Tuning a nanobody against a response regulator receiver domain

The target was a response regulator receiver domain from Terriglobia: MAKLLLAEDDEFSRDMLVRRLERSGYETLAAPDGREAWRLARLHRPDLILMDLDMPVMDGRTAIRKLKSDPLTSPIPIIVLTAHTSVEDVAGAVGAGCQAYEAKPIVFRRLLERIEGLLQAVRPE

The starting binder was a 123-residue nanobody: QVQLQESGGGLVQAGSSLRLACAATGSISTFDFLGWYRQAPGKQRGMVAIINSGGDAAYADSVKGRFTISRDNAKNTVYLQMNSLKPEDTATYYCHALNLGGPTISSDNFMYWGQGTQVTVSS

Co-folded model of the target and the binder:
């Protein structure tokens, strides 16, 4: 059973998405900010991270950069979930090392397909 | 299946210019974002330039004023004009394409990378 980490600061959105992911067969950890996401990723070594960019304490772009700089967590694929689609936002997230970029509002079936595709792909090293 | 094909790399002297091109083949959707990233030995891959379908562009600080990104939406091709090249520009340059798609597009909303083209700038 694949383990996911969801980093999302809005409590309602976070709880709803965790429930939907668990109903789909994933074990899901949740973090309310980038610092907690980084801590949980190091501790629990999830198979994939869903990362919102706009979070308090540590934003998602900074969190991605930290995760990809650490050999312990750098192999974990990261999907960005965000309402932000400017060239600067995309460049920042792709440059930090994300594997996919999903625009909000989230289409859940498409998100599941992306998760499954990344989990089945050659493991990031 | 989408494939990205880079061309235009090579060995040049400092102060020279190069023009990179990257053509997308396969699926015919116009990409929301096209761009160039580079990786030098021992370093992480970093953004060089990115451009959306409307022509808005962003550049790394290290290349502003020297590099210009452009795209031809009809050909699904992105270009990078590199002027006043410096030895620190030496890297493998990767083409990158991203299509966010809409709610109804499920199979073509992927991030694609080219295989890379080497640019070497001698002093």
């Amino acid at each position: 059973m694949a383990k996911l980490l969801l980093a999302e600061d809005d409590e309602f959105s976070r709880d709803m998405l965790v429930r939907r992911l668990e109903r789909s067969g994933y074990e899901t950890l949740a973090a309310p900010d980038g610092r907690e996401a980084w801590r949980l990723a190091r501790l629990h070594r999830p198979d994939l991270i869903l990362m919102d960019l706009d979070m308090p304490v540590m934003d998602g772009r900074t969190a991605i950069r930290k995760l990809k700089s650490d050999p312990l967590t750098s192999p974990i694929p990261i999907i960005v979930l965000t309402a932000h689609t400017s060239v600067e936002d995309v460049a920042g997230a792709v440059g930090a090392g994300c594997q996919a970029y999903e625009a909000k509002p989230i289409v859940f079936r498409r998100l599941l397909e992306r998760i499954e595709g990344l989990l089945q792909a050659v493991r990031p090293e | 299946q989408v494939q990205l094909q880079e061309s235009g790399g090579g060995l040049v002297q400092a102060g020279s210019s190069l023009r990179l091109a990257c053509a997308a083949t396969g699926s015919i959707s116009t990409f929301d974002f096209l761009g160039w990233y580079r990786q030098a030995p021992g370093k992480q891959r970093g953004m060089v330039a990115i451009i959306n379908s409307g022509g808005d562009a962003a550049y790394a600080d290290s290349v502003k004023g020297r590099f210009t990104i452009s795209r031809d939406n009809a050909k699904n091709t992105v270009y990078l004009q590199m002027n006043s090249l410096k030895p620190e520009d030496t890297a493998t340059y990767y083409c990158h394409a991203l299509n966010l798609g809409g709610p109804t597009i499920s199979s073509d909303n992927f991030m694609y990378w080219g295989q890379g083209t080497q640019v070497t700038v001698s002093s």

The site combined a target helix carrying V87, V90, A91 and V94, a strand around Y101, and another helix bearing R110, E113 and R114. At the start, the nanobody covered the first helix with F33 from CDR1, I50 and A58 from CDR2, H96 from CDR3 and several neighbours, while more of CDR3 lay across the strand and reached the arginines. Residues are numbered sequentially along each chain, not by an antibody scheme.

All structures and binding effects here were computed, and only experiments could confirm them. Each trial was compared with the parent sequence, meaning the best design up to that point.

Trial 1, A58G/S106Q, was expected to make little difference, so the parent sequence stayed. Without its methyl group, binder position 58 lost target E88 and only grazed V87, while the new CDR3 glutamine brushed target R110.

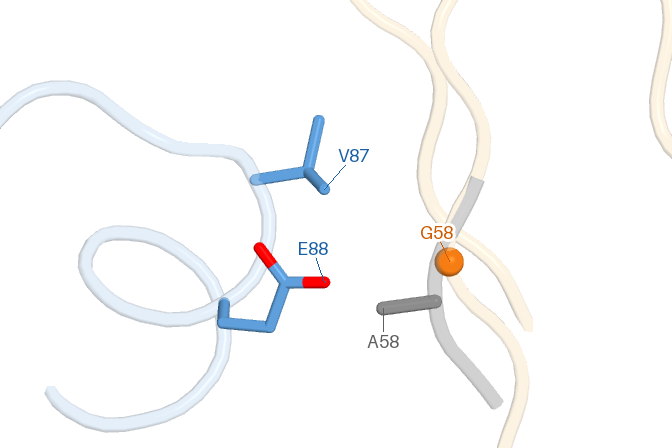
A58G beside target V87 and E88, with the old side chain gray, the new one orange and target residues blue. In every panel, a dashed line is a polar contact in that particular model; a bond that most other predictions lack is treated as absent in the text.

Trial 2 introduced L100I/F110N in CDR3 and was expected to help. Isoleucine rested on target T85 and Y101, as leucine had. Asparagine kept phenylalanine's contact with target R114 and added a hydrogen bond to the backbone of Y101. A small amide suits exposed strand backbone, which may explain the gain, though neither mutation was tested alone. Both entered the parent sequence.

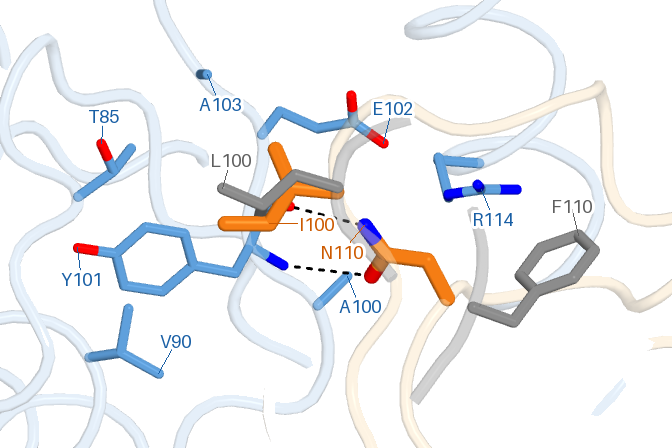
L100I/F110N with target T85, Y101 and R114.

In trial 3, F33L/P103T was expected to hurt badly. Leucine still met target V87 and V90, and CDR3 position 103 still only skimmed target R110. Binder I50 lost target V90, although CDR3 gained backbone hydrogen bonds. Leucine may have filled the space against the helix less well than the aromatic ring.

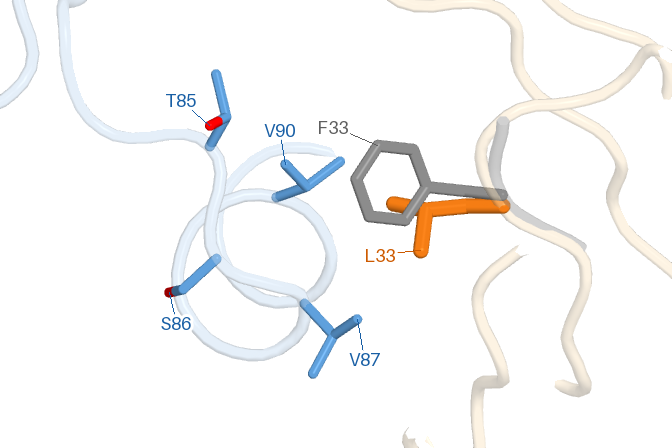
F33L beside target V87 and V90.

Trial 4 tried F33L/H96L, with a large expected cost to binding. Position 33 kept its partners, but the leucine at 96 hardly reached target V94, where histidine had rested. Binder I50 also lost target V90, and binder A58 lost V87 and E88, suggesting a looser fit along that helix.

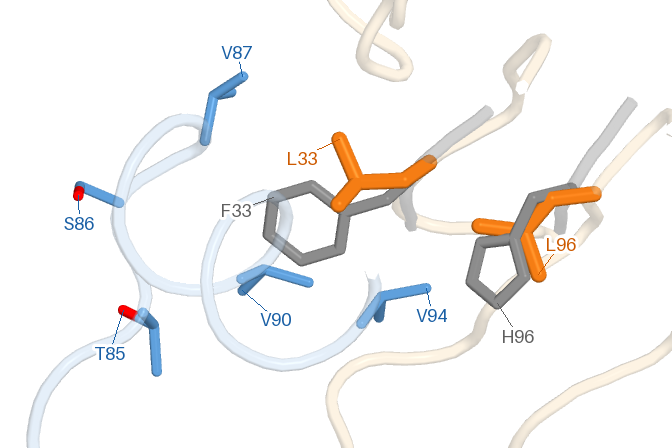
F33L/H96L with target V87, V90 and V94.

D56E/I100R, in trial 5, was expected to hurt severely. Either acid at CDR2 position 56 made only glancing contact with target V87. Arginine at 100 kept target T85 but lost Y101, and its charge was probably a poor match for this largely nonpolar patch.

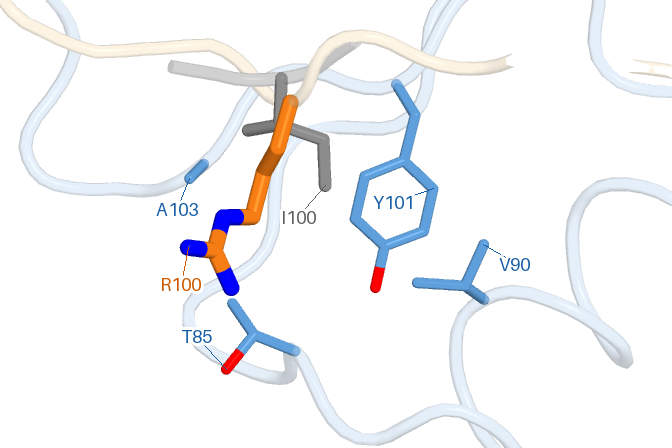
I100R near target T85 and Y101.

Trial 6 made G102E/P103S, which was expected to be neutral and was not kept. Both CDR3 positions lay at the fringe of target R110 before and after, so there seemed to be little contact to lose.

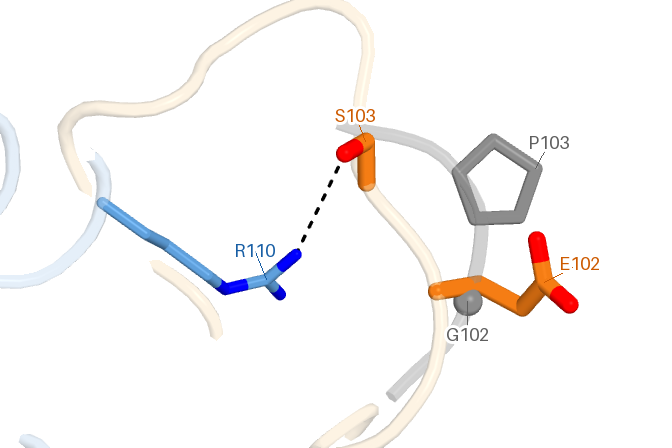
G102E/P103S beside target R110.

For trial 7, F33M/I100F, the expectation was weaker binding. Methionine preserved the contacts with target V87 and V90. Phenylalanine at 100 added target V90 and A103, plus a hydrogen bond from its backbone to R114, while binder I50 lost target A91. Touching more of the target did not amount to a better predicted fit.

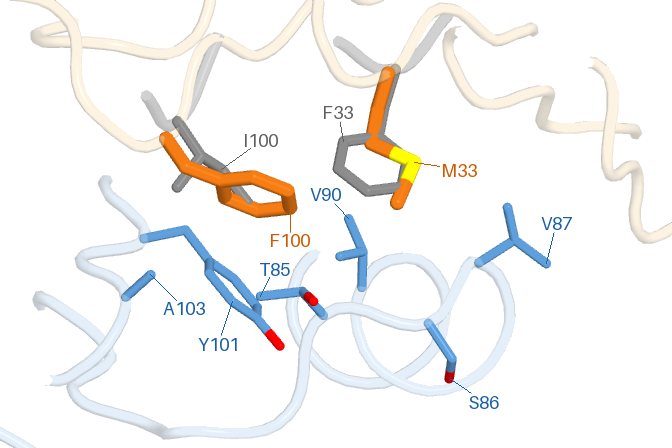
F33M/I100F with target V87, V90, Y101 and A103.

Trial 8, A58S/N110Y, was expected to hurt. Serine lay against target V87 and E88 as alanine had. Tyrosine stayed on target R114 but gave up the hydrogen bond to the Y101 backbone, a plausible source of the setback. Binder framework residue Y37 also lost target G95.

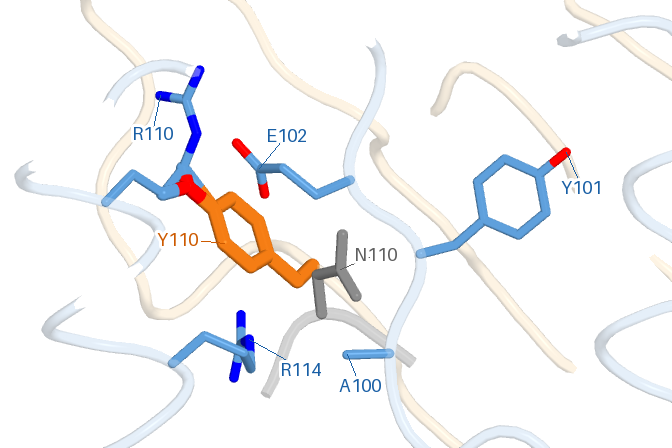
N110Y near target Y101 and R114.

Trial 9 brought in I100T/N110S and was likewise expected to hurt. Threonine kept target Y101, lost T85 and formed a backbone hydrogen bond with A103. Serine touched target A100 and R114 but, perhaps being too short, did not reproduce asparagine's bond to the strand.

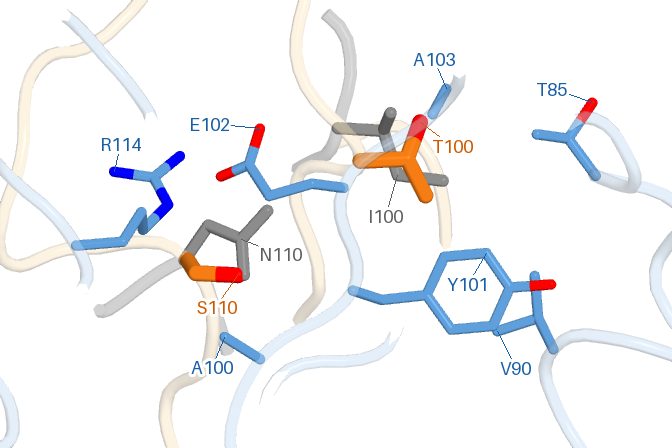
I100T/N110S with target T85, Y101, A103 and R114.

In trial 10, I100L/I105R was expected to help. The restored leucine met target T85 and Y101 just as isoleucine had, and binder M111 gained contact with Y101. CDR3 position 105 went from brushing target R110 to having no stable partner. Leucine's shape may have let the loop settle better, but the contacts did not establish which mutation mattered. This design became the parent sequence.

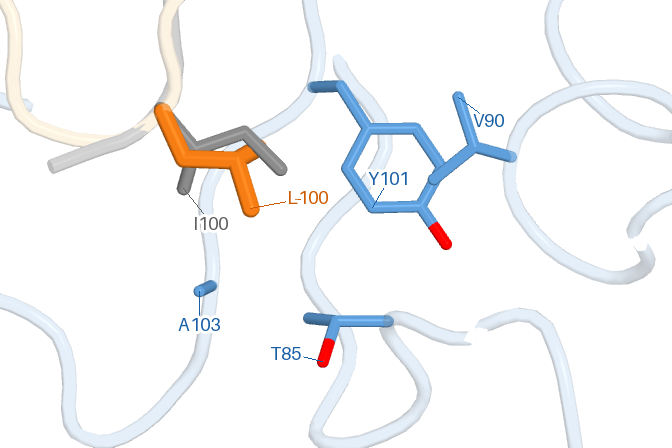
I100L beside target T85 and Y101.

Trial 11 paired two CDR3 mutations, N99W/N110Y, and was expected to hurt considerably. Asparagine 99 had grazed target R114, whereas tryptophan found no lasting contact. Tyrosine at 110 traded the bond to the target's Y101 backbone for one to E102. Binder N109 lost target L118, and binder M111 lost V94 and Y101, as though the bulky pair had displaced the loop.

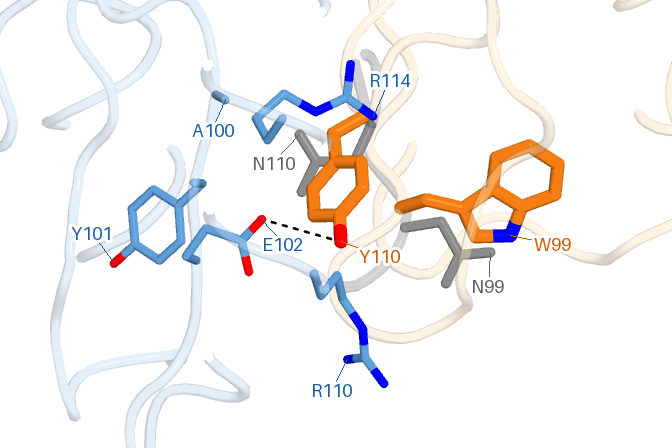
N99W/N110Y with target Y101, E102, R110 and R114.

R105G/N110V followed in trial 12 and was expected to weaken binding. The glycine backbone bonded to target R110, and nearby binder glycines gained bonds to the target too. Valine kept target R114, but its side chain could not hydrogen bond to Y101. The new bonds apparently did not make up for this and for packing lost by binder Y37, N109 and M111.

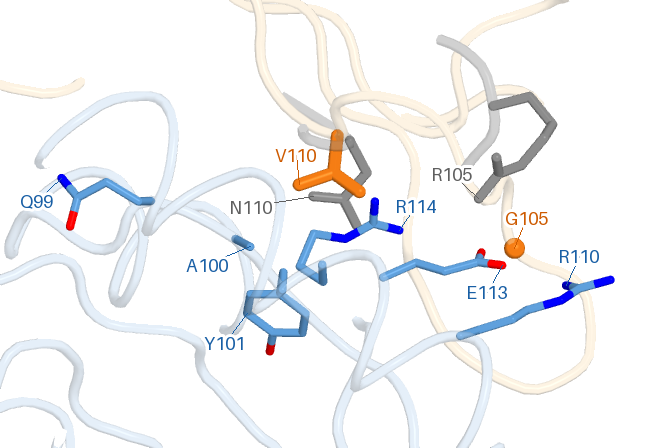
R105G/N110V near target Y101, R110 and R114.

Trial 13, F33H/I50M, was expected to hurt. Both positions kept their partners on the target helix, while binder Y37 gained a bond to the target's A91 backbone and binder M111 lost Y101. These contacts gave no clear explanation, although histidine's polarity or methionine's flexibility may have suited the valine patch less well.

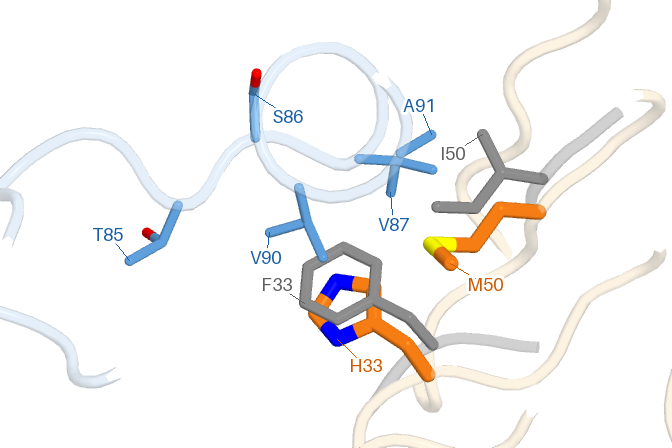
F33H/I50M with target V87, V90 and A91.

With H96W/N109M, trial 14 was expected to hurt greatly. Methionine touched target L118 as asparagine had. Tryptophan reached target V90 as well as V94, but binder Y37, A58 and L98 lost target G95, E88 and V90, respectively. The larger ring may have disturbed a space that histidine fitted.

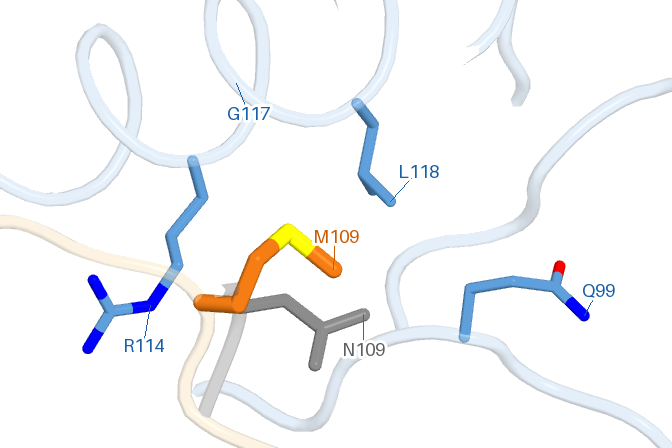
N109M beside target R114 and L118.

Trial 15 tested D56N/L100F, and binding was expected to suffer. Position 56 remained at the edge of target V87, and phenylalanine met the same target T85 and Y101 as leucine. The contacts left this result unexplained.

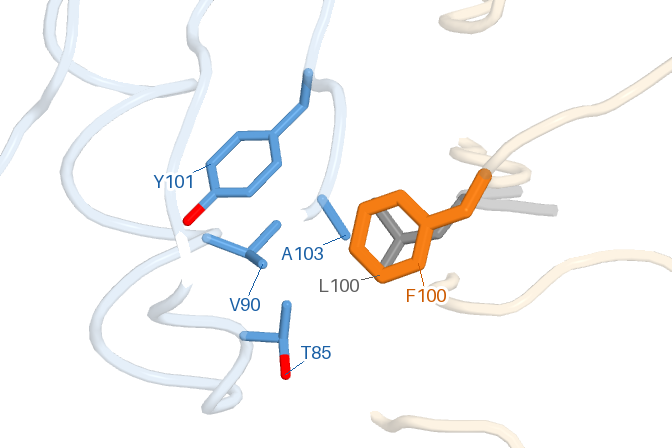
L100F near target T85 and Y101.

In trial 16, H96V/T104H was expected to hurt heavily. Valine lost the contact with target V94, and histidine at CDR3 position 104 lost threonine's packing and hydrogen bond with target E113. Binder I50 and L98 also came away from target V90. With contacts lost on both helices, either mutation could have been responsible.

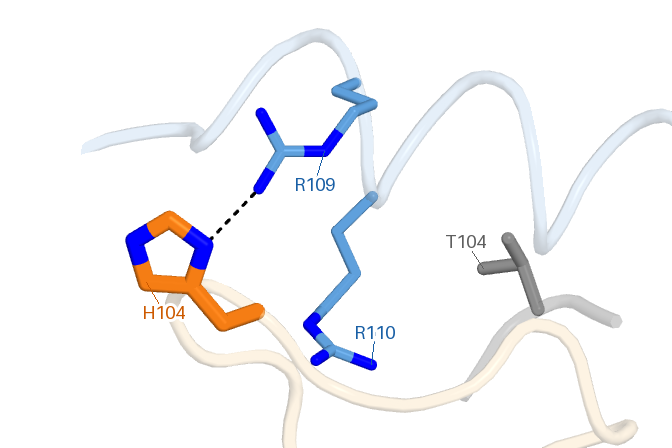
T104H near target R109 and R110, with the old binder overlaid on the new pose.

The best design overall came from trial 10: QVQLQESGGGLVQAGSSLRLACAATGSISTFDFLGWYRQAPGKQRGMVAIINSGGDAAYADSVKGRFTISRDNAKNTVYLQMNSLKPEDTATYYCHALNLGGPTRSSDNNMYWGQGTQVTVSS

It differed from the start only by I105R/F110N, since position 100 had returned to leucine. It was expected to bind far better than the starting nanobody, and its interface was modelled with confidence.

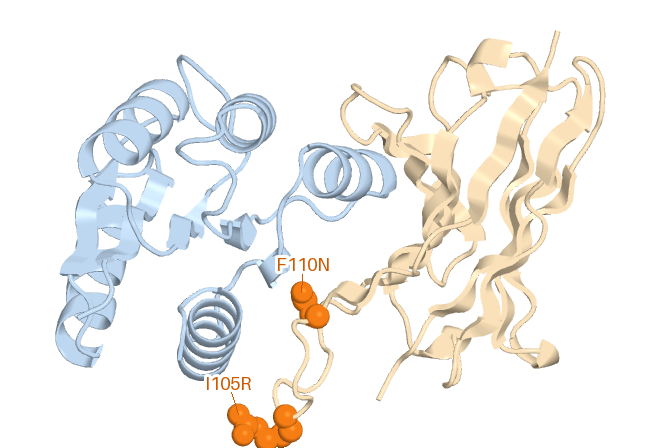
The final complex, with the target pale blue, the binder pale orange and side chains that differ from the start as orange spheres.

Against this target, the predictions favored a closely fitting, mostly nonpolar cover for the helix from V87 to V94, supplied by binder F33, Y37, M47, I50, H96, L98 and W113. Phenylalanine at 33 and histidine at 96 looked worth preserving: every design that replaced either fared worse, and much worse whenever 96 changed. Along the target strand, the predictions favored leucine or isoleucine at binder position 100, M111 lying against target Y101, and asparagine at 110 bonding to that residue's backbone. Binder T104 added a polar contact with target E113.

Because mutations came in pairs, these preferences remain inferences. Binder positions 58, 102, 103 and 106 tolerated some change, and R105 was retained without a clear role. The predictions argued against charged, polar or aromatic residues at binder position 100, against replacing N110 with side chains that miss the strand backbone, and against adding bulk that gains local contacts at its neighbours' expense.